The binder covers a surface of flavin reductase that is built mostly from loops and a short stretch of helix, with charged side chains lying beside a cluster of aromatic ones.

Target sequence: MQEHEKTARIRQAIRTFQYGLCVLTCGADEQARAASVTWVTQVSMRPRRVAVAIRRESHIYAALRETGMFALNVVGEGDKGLASAFFRYVEPTGNAFRDYPFEVGQYSGAPLLLDAVAWLECRVVEEANEGGDHGLFIADVLAGDVRHPDVHSMNLAATGWSYGG

Starting binder, an 81-residue miniprotein: NSAGDVTDKEVAEQVNIARGQMKPEDYKYFLEKTSPEEKREYAAEVLKMLAANPDADLEEIGELWEQFFAPVIAEVKAANQ

In silico complex, binder last:
């Protein structure tokens, strides 16, 4: 078994994991930032906590470290436009990112995207994964709501896209 | 005829993706000035591009879309003056 074939098999195995897709937002006004993230999970029920892994060289990583506060905006099934809009950096203009308006979260100060099917406002309590290319942010959930309870969240695998491996 | 094989649903999905890949004014021109046949051709080309890049991560896919739409947006702007 050649080394590149072994690496490809590991990548394929990892890519069988199931993920949703969120747009992570943080910051305010001209400092507001948004990025699509897939490595998100609940990690505690009491207290309620989530974890998100963020590439250290991304614009959102730097912004998140400065704010210590963020929102997770859950992308609904069928909205590849919202999901893909934030695969790269997009500047805010007023209370919108391009054609995606937002309102400001009461607890996090972060953008809450109106097109998201649900949102959570979060406060970072710990950062981990020293030495890895992604920082792991563990955060308290401060608030949340469901905007569209009859719309399922997006399944990354069903899109034909992938991240990781 | 790969453009003829693209379904109406696939075209609608690619048009929805375009909403997030360009400024609102450019998207408006794209919607108004691009015929249904042209939209189908764009969808076919985007799907072909993605199929040719199966290992691209999400940021790389975003960059490919930006590169794909740049000339389309330029043509729309030139035609509109």
């Amino acid at each position: 078994m050649q080394e590149h074939e072994k690496t490809a098999r590991i990548r394929q195995a990892i890519r069988t994991f199931q993920y949703g897709l969120c747009v992570l937002t943080c910051g305010a006004d001209e400092q507001a930032r948004a990025a699509s993230v897939t490595w998100v999970t609940q990690v505690s029920m009491r207290p309620r906590r989530v974890a998100v892994a963020i590439r250290r060289e991304s614009h959102i990583y730097a912004a998140l470290r400065e704010t210590g506060m963020f929102a997770l905006n859950v992308v609904g099934e069928g909205d590849k436009g919202l999901a893909s809009a934030f695969f790269r950096y997009v500047e805010p203009t007023g209370n919108a990112f391009r054609d995606y308006p937002f309102e400001v979260g009461q607890y996090s100060g972060a953008p809450l995207l109106l097109d998201a099917v649900a949102w959570l406002e979060c406060r970072v309590v710990e950062e981990a994964n020293e030495g890895g290319d992604h920082g792991l942010f563990i955060a308290d959930v401060l608030a949340g709501d469901v905007r569209h309870p009859d719309v399922h969240s997006m399944n990354l695998a069903a899109t034909g896209w992938s991240y990781g491996g | 005829n790969s453009a003829g094989d693209v379904t109406d649903k696939e075209v609608a999905e690619q048009v929805n993706i375009a909403r997030g890949q360009m400024k609102p004014e450019d998207y408006k021109y794209f919607l108004e000035k691009t015929s249904p046949e042209e939209k189908r051709e764009y969808a076919a080309e985007v799907l072909k591009m993605l199929a040719a890049n199966p290992d691209a991560d999400l940021e790389e896919i975003g960059e490919l879309w930006e590169q794909f739409f740049a000339p389309v947006i330029a043509e729309v702007k030139a035609a509109n003056q």

The binder's first helix lies along the target's D79, K80 and R98 to Y100, while its fourth helix covers the target's F87, W161 and Y163. Every structure here, and every gain, loss or neutral effect, is a computational estimate. Each candidate is compared with the reference, the best design up to that point.

## Candidate 1: both contact helices

With N16K, G20A, G62F and W65V, predicted affinity falls sharply, and no reliable complex emerges. In the reference, binder N16 hydrogen-bonds to target D79, and W65 rests on target S84, F87 and W161. Valine offers far less surface than tryptophan, and both glycine sites gain bulk close to the target, but the four effects cannot be separated.

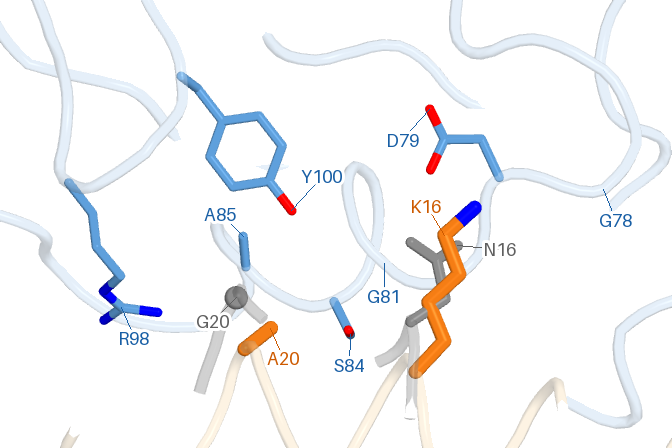
G20A and N16K near target D79, G81 and R98, with old side chains gray, new ones orange and target residues blue. These views use one predicted model apiece and draw its polar contacts as dashes; the description keeps to bonds found in a majority of the models.

## Candidate 2: position 20

G20L alone is computed to be highly unfavorable. The binder's G20, in the first helix, makes a backbone hydrogen bond to target R98, whereas the leucine variant has no convincing placement. Glycine lets a helix approach its partner closely, and leucine probably needs more room than this spot offers.

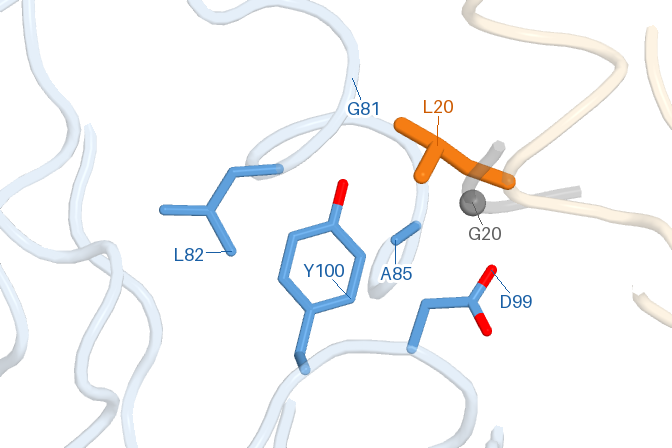
G20L among target G81, L82, A85 and Y100.

## Candidate 3: the loop before helix 4

A56D is predicted to bind much worse, leaving the binding mode uncertain. The binder's A56 only grazes target S162, which explains little. A charge may be hard to accommodate here, or aspartate may reshape the loop.

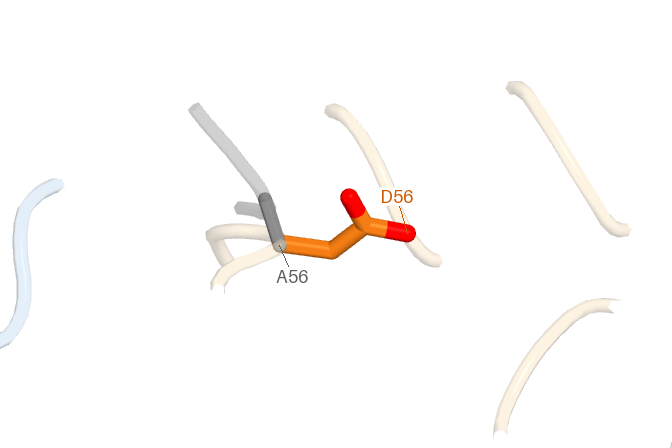
A56D, with no target residue near enough to draw.

## Candidate 4: position 16

N16I is predicted to boost binding. The binder gives up its hydrogen bond to target D79, and the isoleucine brushes target G81, while the neighboring binder I17 gains packing against target S84. An exposed hydrogen bond competes with water and may be worth little, and isoleucine may let the helix settle more snugly. This candidate becomes the reference.

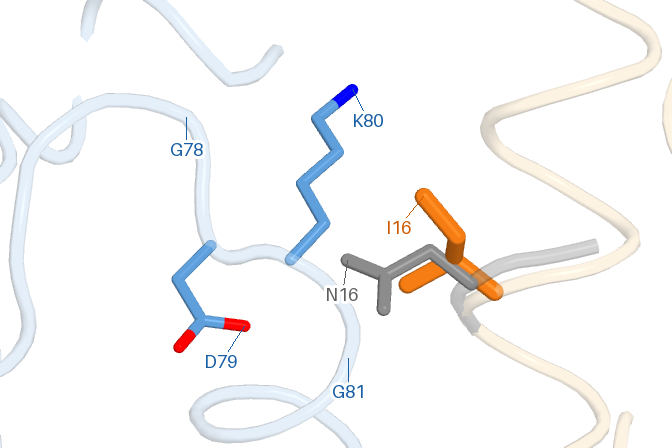
N16I beside target D79, K80 and G81.

## Candidate 5: positions 2, 23 and 65

The modelled interface improves with S2D, K23E and W65H. Binder K23, in the loop after the first helix, has no lasting contact, but E23 forms a salt bridge with target R98. H65 only skims target S84 and F87 where tryptophan packs broadly, and binder Q21 loses its hydrogen bond to the S84 backbone. Position 2 stays clear of the target. The new charge pair is a plausible source of the gain, though it is not tested alone. All three changes are carried forward.

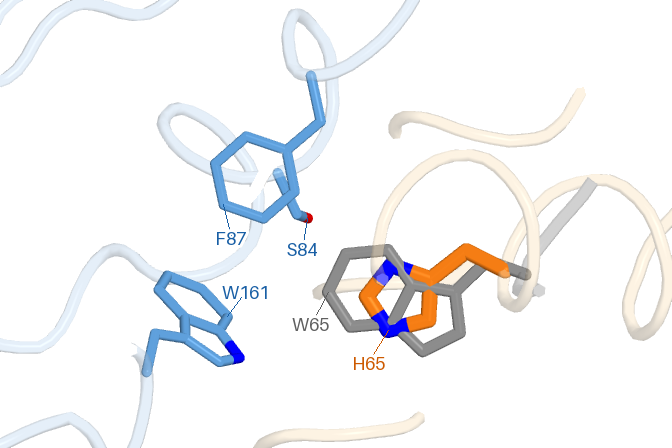
W65H facing target S84, F87 and W161.

## Candidate 6: position 19

R19N makes predicted affinity fall steeply, and no dependable complex is found. The binder's R19 forms salt bridges with target D99 and D115, hydrogen-bonds to the D99 backbone and packs against D99 and Y100. Short, neutral asparagine presumably lacks both the reach and the charge for that network.

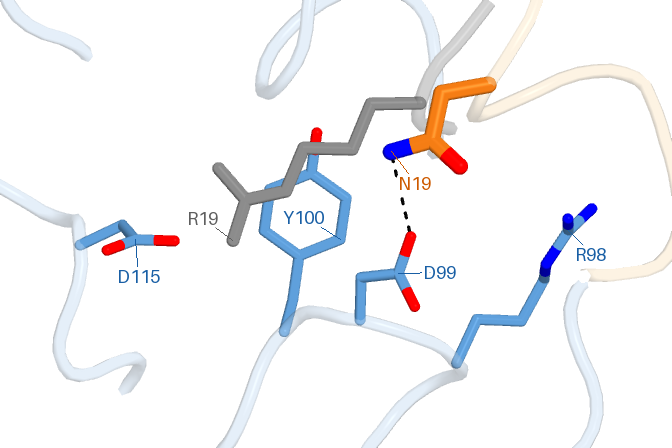
R19N near target D99, Y100 and D115.

## Candidate 7: positions 19, 22 and 58

The combination of R19Y, M22Y and L58M is computed to be strongly unfavorable, with no clear binding mode. In the reference, binder M22 lightly touches target R98, and L58 nestles against target F87 and W161 to Y163. Tyrosine cannot replace the salt bridges of R19, so that loss is the likeliest cause, although the other changes may contribute.

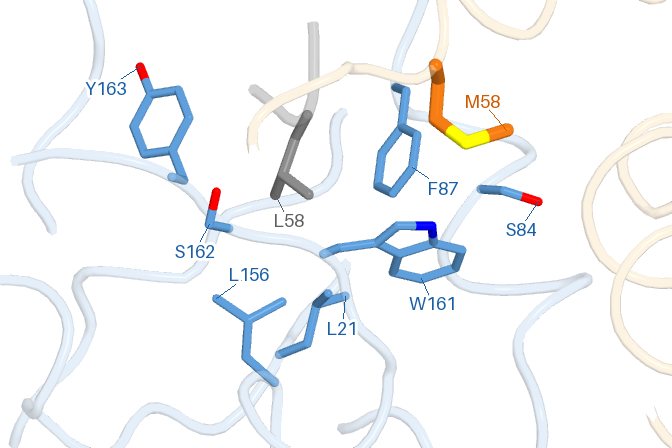
L58M, laid onto the earlier design's pose, near target F87, W161 and Y163.

## Candidate 8: positions 16, 20, 23 and 61

With I16D, G20A, E23D and I61L, the design is predicted to bind worse. Binder D16 hydrogen-bonds to the backbone of target G81 but brings a negative charge close to target D79. The shorter D23 loses the salt bridge to target R98. These two costs probably outweigh a new salt bridge between binder D55 and target R15.

Binder A20 keeps its backbone hydrogen bond and packs on target G81, A85 and Y100, so a methyl group can fit there. L61 covers target F87 and W161 as isoleucine does.

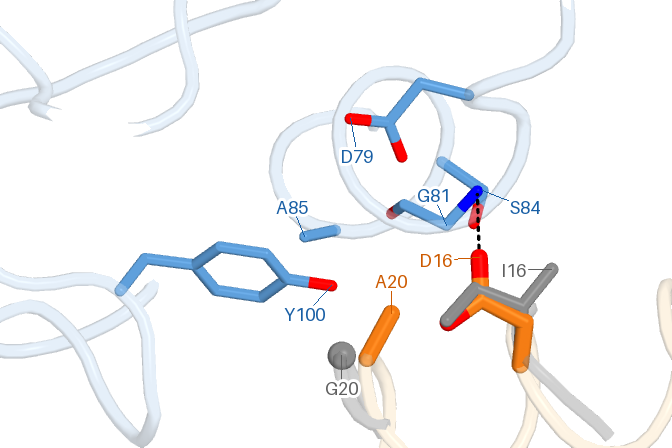
G20A and I16D beside target D79, G81, A85 and Y100.

## Candidate 9: positions 16, 46, 59 and 61

Predicted affinity rises with I16M, V46F, E59M and I61L. Binder M16 reaches target D79 as well as G81. M59 trades a salt bridge with target R55 for packing against R55 and Y163. L61 keeps its aromatic partners, and F46, in the third helix, makes no lasting target contact. Binder Q21 also gains a backbone hydrogen bond to target R98, and H65 now packs on target F87.

Flexible, nonpolar methionine may mold well to these surfaces, but no single change can take the credit. This candidate is the new reference.

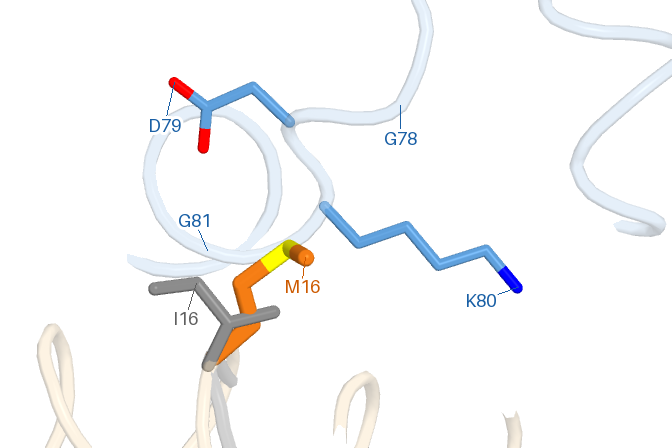
I16M alongside target G78, D79, K80 and G81.

## Candidate 10: positions 16, 58, 62 and 66

The modelled interface deteriorates severely under M16Q, L58Q, G62D and E66L, and the binder's position becomes unreliable. Glutamine replaces the leucine that packs on the target's aromatic cluster, aspartate adds charge near target F87 and R88, and L66 cannot form a salt bridge with R88. Position 16 turns polar too. Any of these could matter.

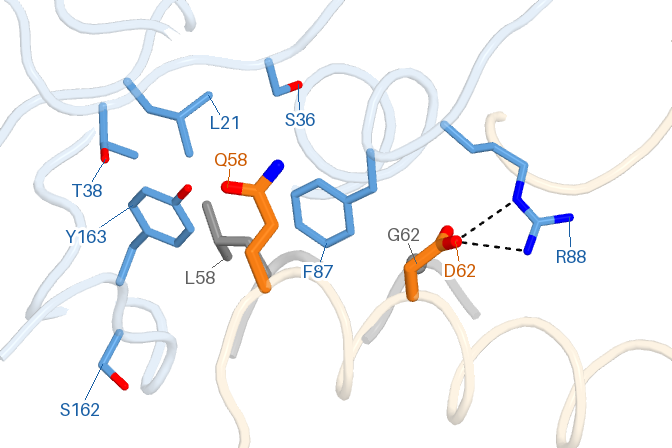
L58Q and G62D near target F87, R88 and Y163.

## Candidate 11: position 71

P71N is predicted to diminish binding. Neither residue at this site in the binder's fourth helix has a lasting target contact. Binder M59 loses its packing on target Y163, while Q21 regains a hydrogen bond to the backbone of target S84. Removing proline may shift the helix, but the contacts give no clear explanation.

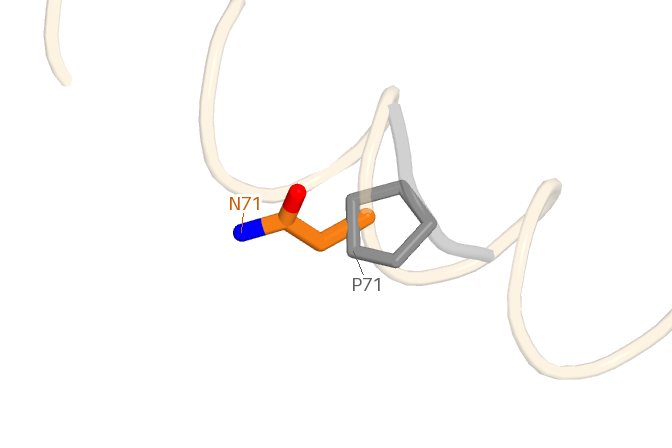
P71N, with no target residue close enough to show.

## Candidate 12: position 70

A70K leaves predicted affinity essentially unchanged. Neither side chain engages the target, which may be why lysine is tolerated. Binder Q21 loses its backbone hydrogen bond to target R98 at no evident cost. The reference stays as it is.

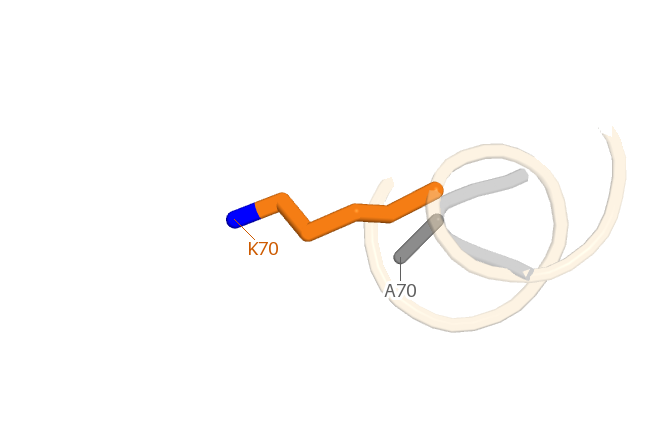
A70K, with no target residue within drawing distance.

## Candidate 13: positions 20, 57 and 61

G20E, D57E and L61Y together are predicted to bind far worse, and no credible complex results. In the reference, binder D57 lies against target Y163, and L61 against target F87 and W161. Glutamate at position 20 probably meets the same crowding as leucine, though the two other enlarged side chains could add to the damage.

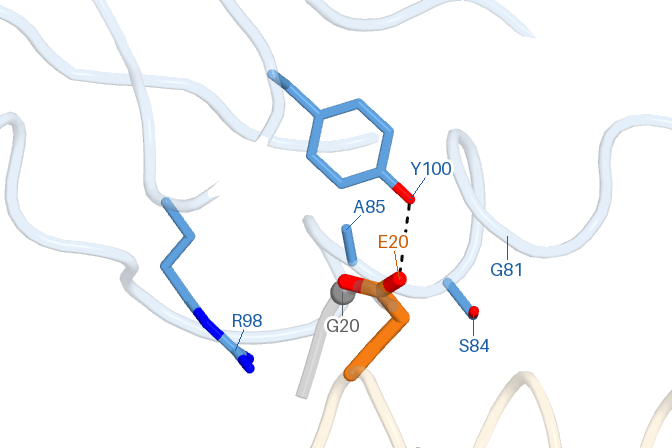
G20E amid target G81, A85, R98 and Y100.

## Candidate 14: positions 16, 24, 56 and 58

The set M16I, P24A, A56G and L58M is computed to be unfavorable. Binder I16 packs on target K80 instead of D79 and G81. A24 keeps proline's contact with target D99 but not with R98, and R98 also loses its salt bridge to binder E23 and its hydrogen bond to Q21.

At the other patch, binder G56 gains backbone hydrogen bonding to target S162, and M58 reaches target L21 and T38 but leaves W161. The added contacts apparently fail to repay the losses.

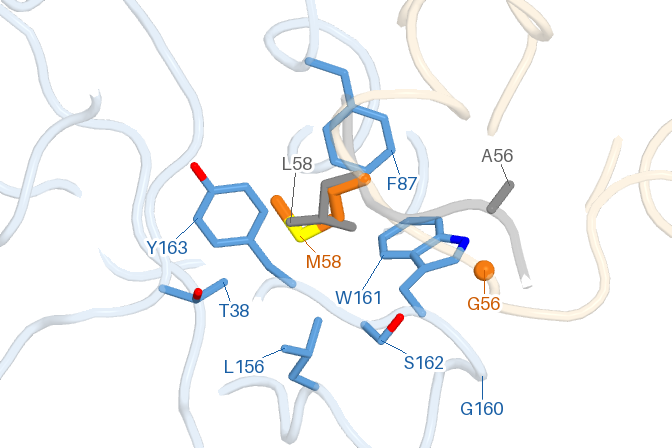
L58M and A56G near target T38, F87, W161 and S162.

## Candidate 15: positions 22, 58 and 66

M22S, L58F and E66D are predicted to diminish binding greatly, leaving no trustworthy placement. Rigid phenylalanine may not fit the space that leucine fills, and aspartate may be too short to reach target R88. Serine could also lose methionine's light contact with target R98. The individual effects remain unresolved.

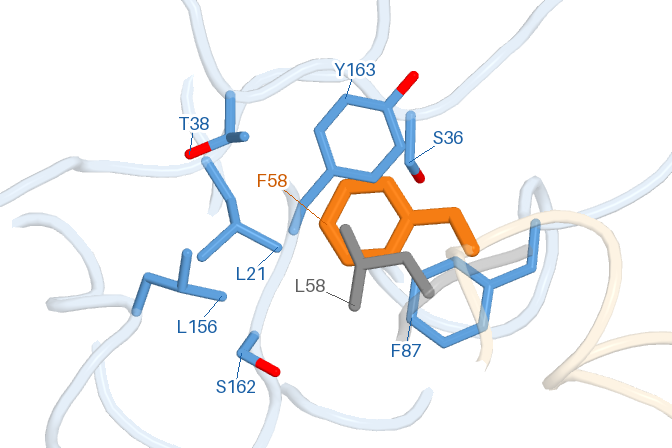
L58F among target L21, T38, F87 and Y163.

## What the predictions favor

The best design is candidate 9, which has a confidently modelled interface and is predicted to bind far better than the start. It carries S2D, N16M, K23E, V46F, E59M, I61L and W65H.

Final binder: NDAGDVTDKEVAEQVMIARGQMEPEDYKYFLEKTSPEEKREYAAEFLKMLAANPDADLMELGELHEQFFAPVIAEVKAANQ

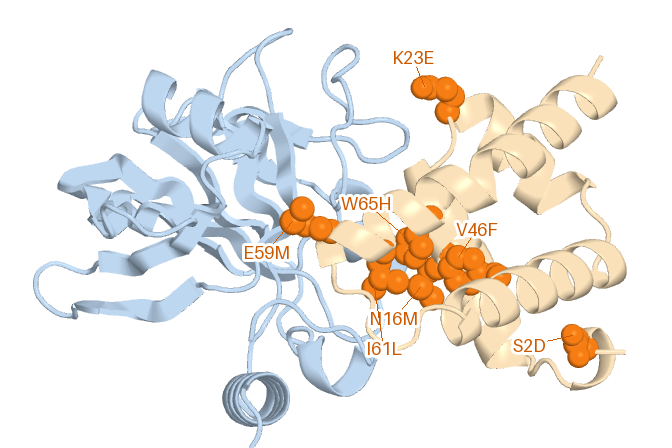
The final complex, with the target pale blue, the binder pale orange and side chains that differ from the start as orange spheres.

Along the binder's first helix, the predictions favor arginine at 19 for target D99 and D115, glycine at 20, and a nonpolar residue such as methionine at 16. Binder E13 and I17 hold target K80, while E23 and P24 engage target R98.

Along the fourth helix, they favor leucine at 58 and an aliphatic side chain at 61 against the target's aromatic cluster, methionine at 59 against target R55 and Y163, and glutamate at 66 for target R88. Histidine suffices at 65. These preferences are less certain because they come from combined changes.

The clearest predicted liabilities are losing R19, adding bulk at 20, placing aspartate at 56 and replacing P71 with asparagine. An acidic residue at 16, next to target D79, also looks best avoided.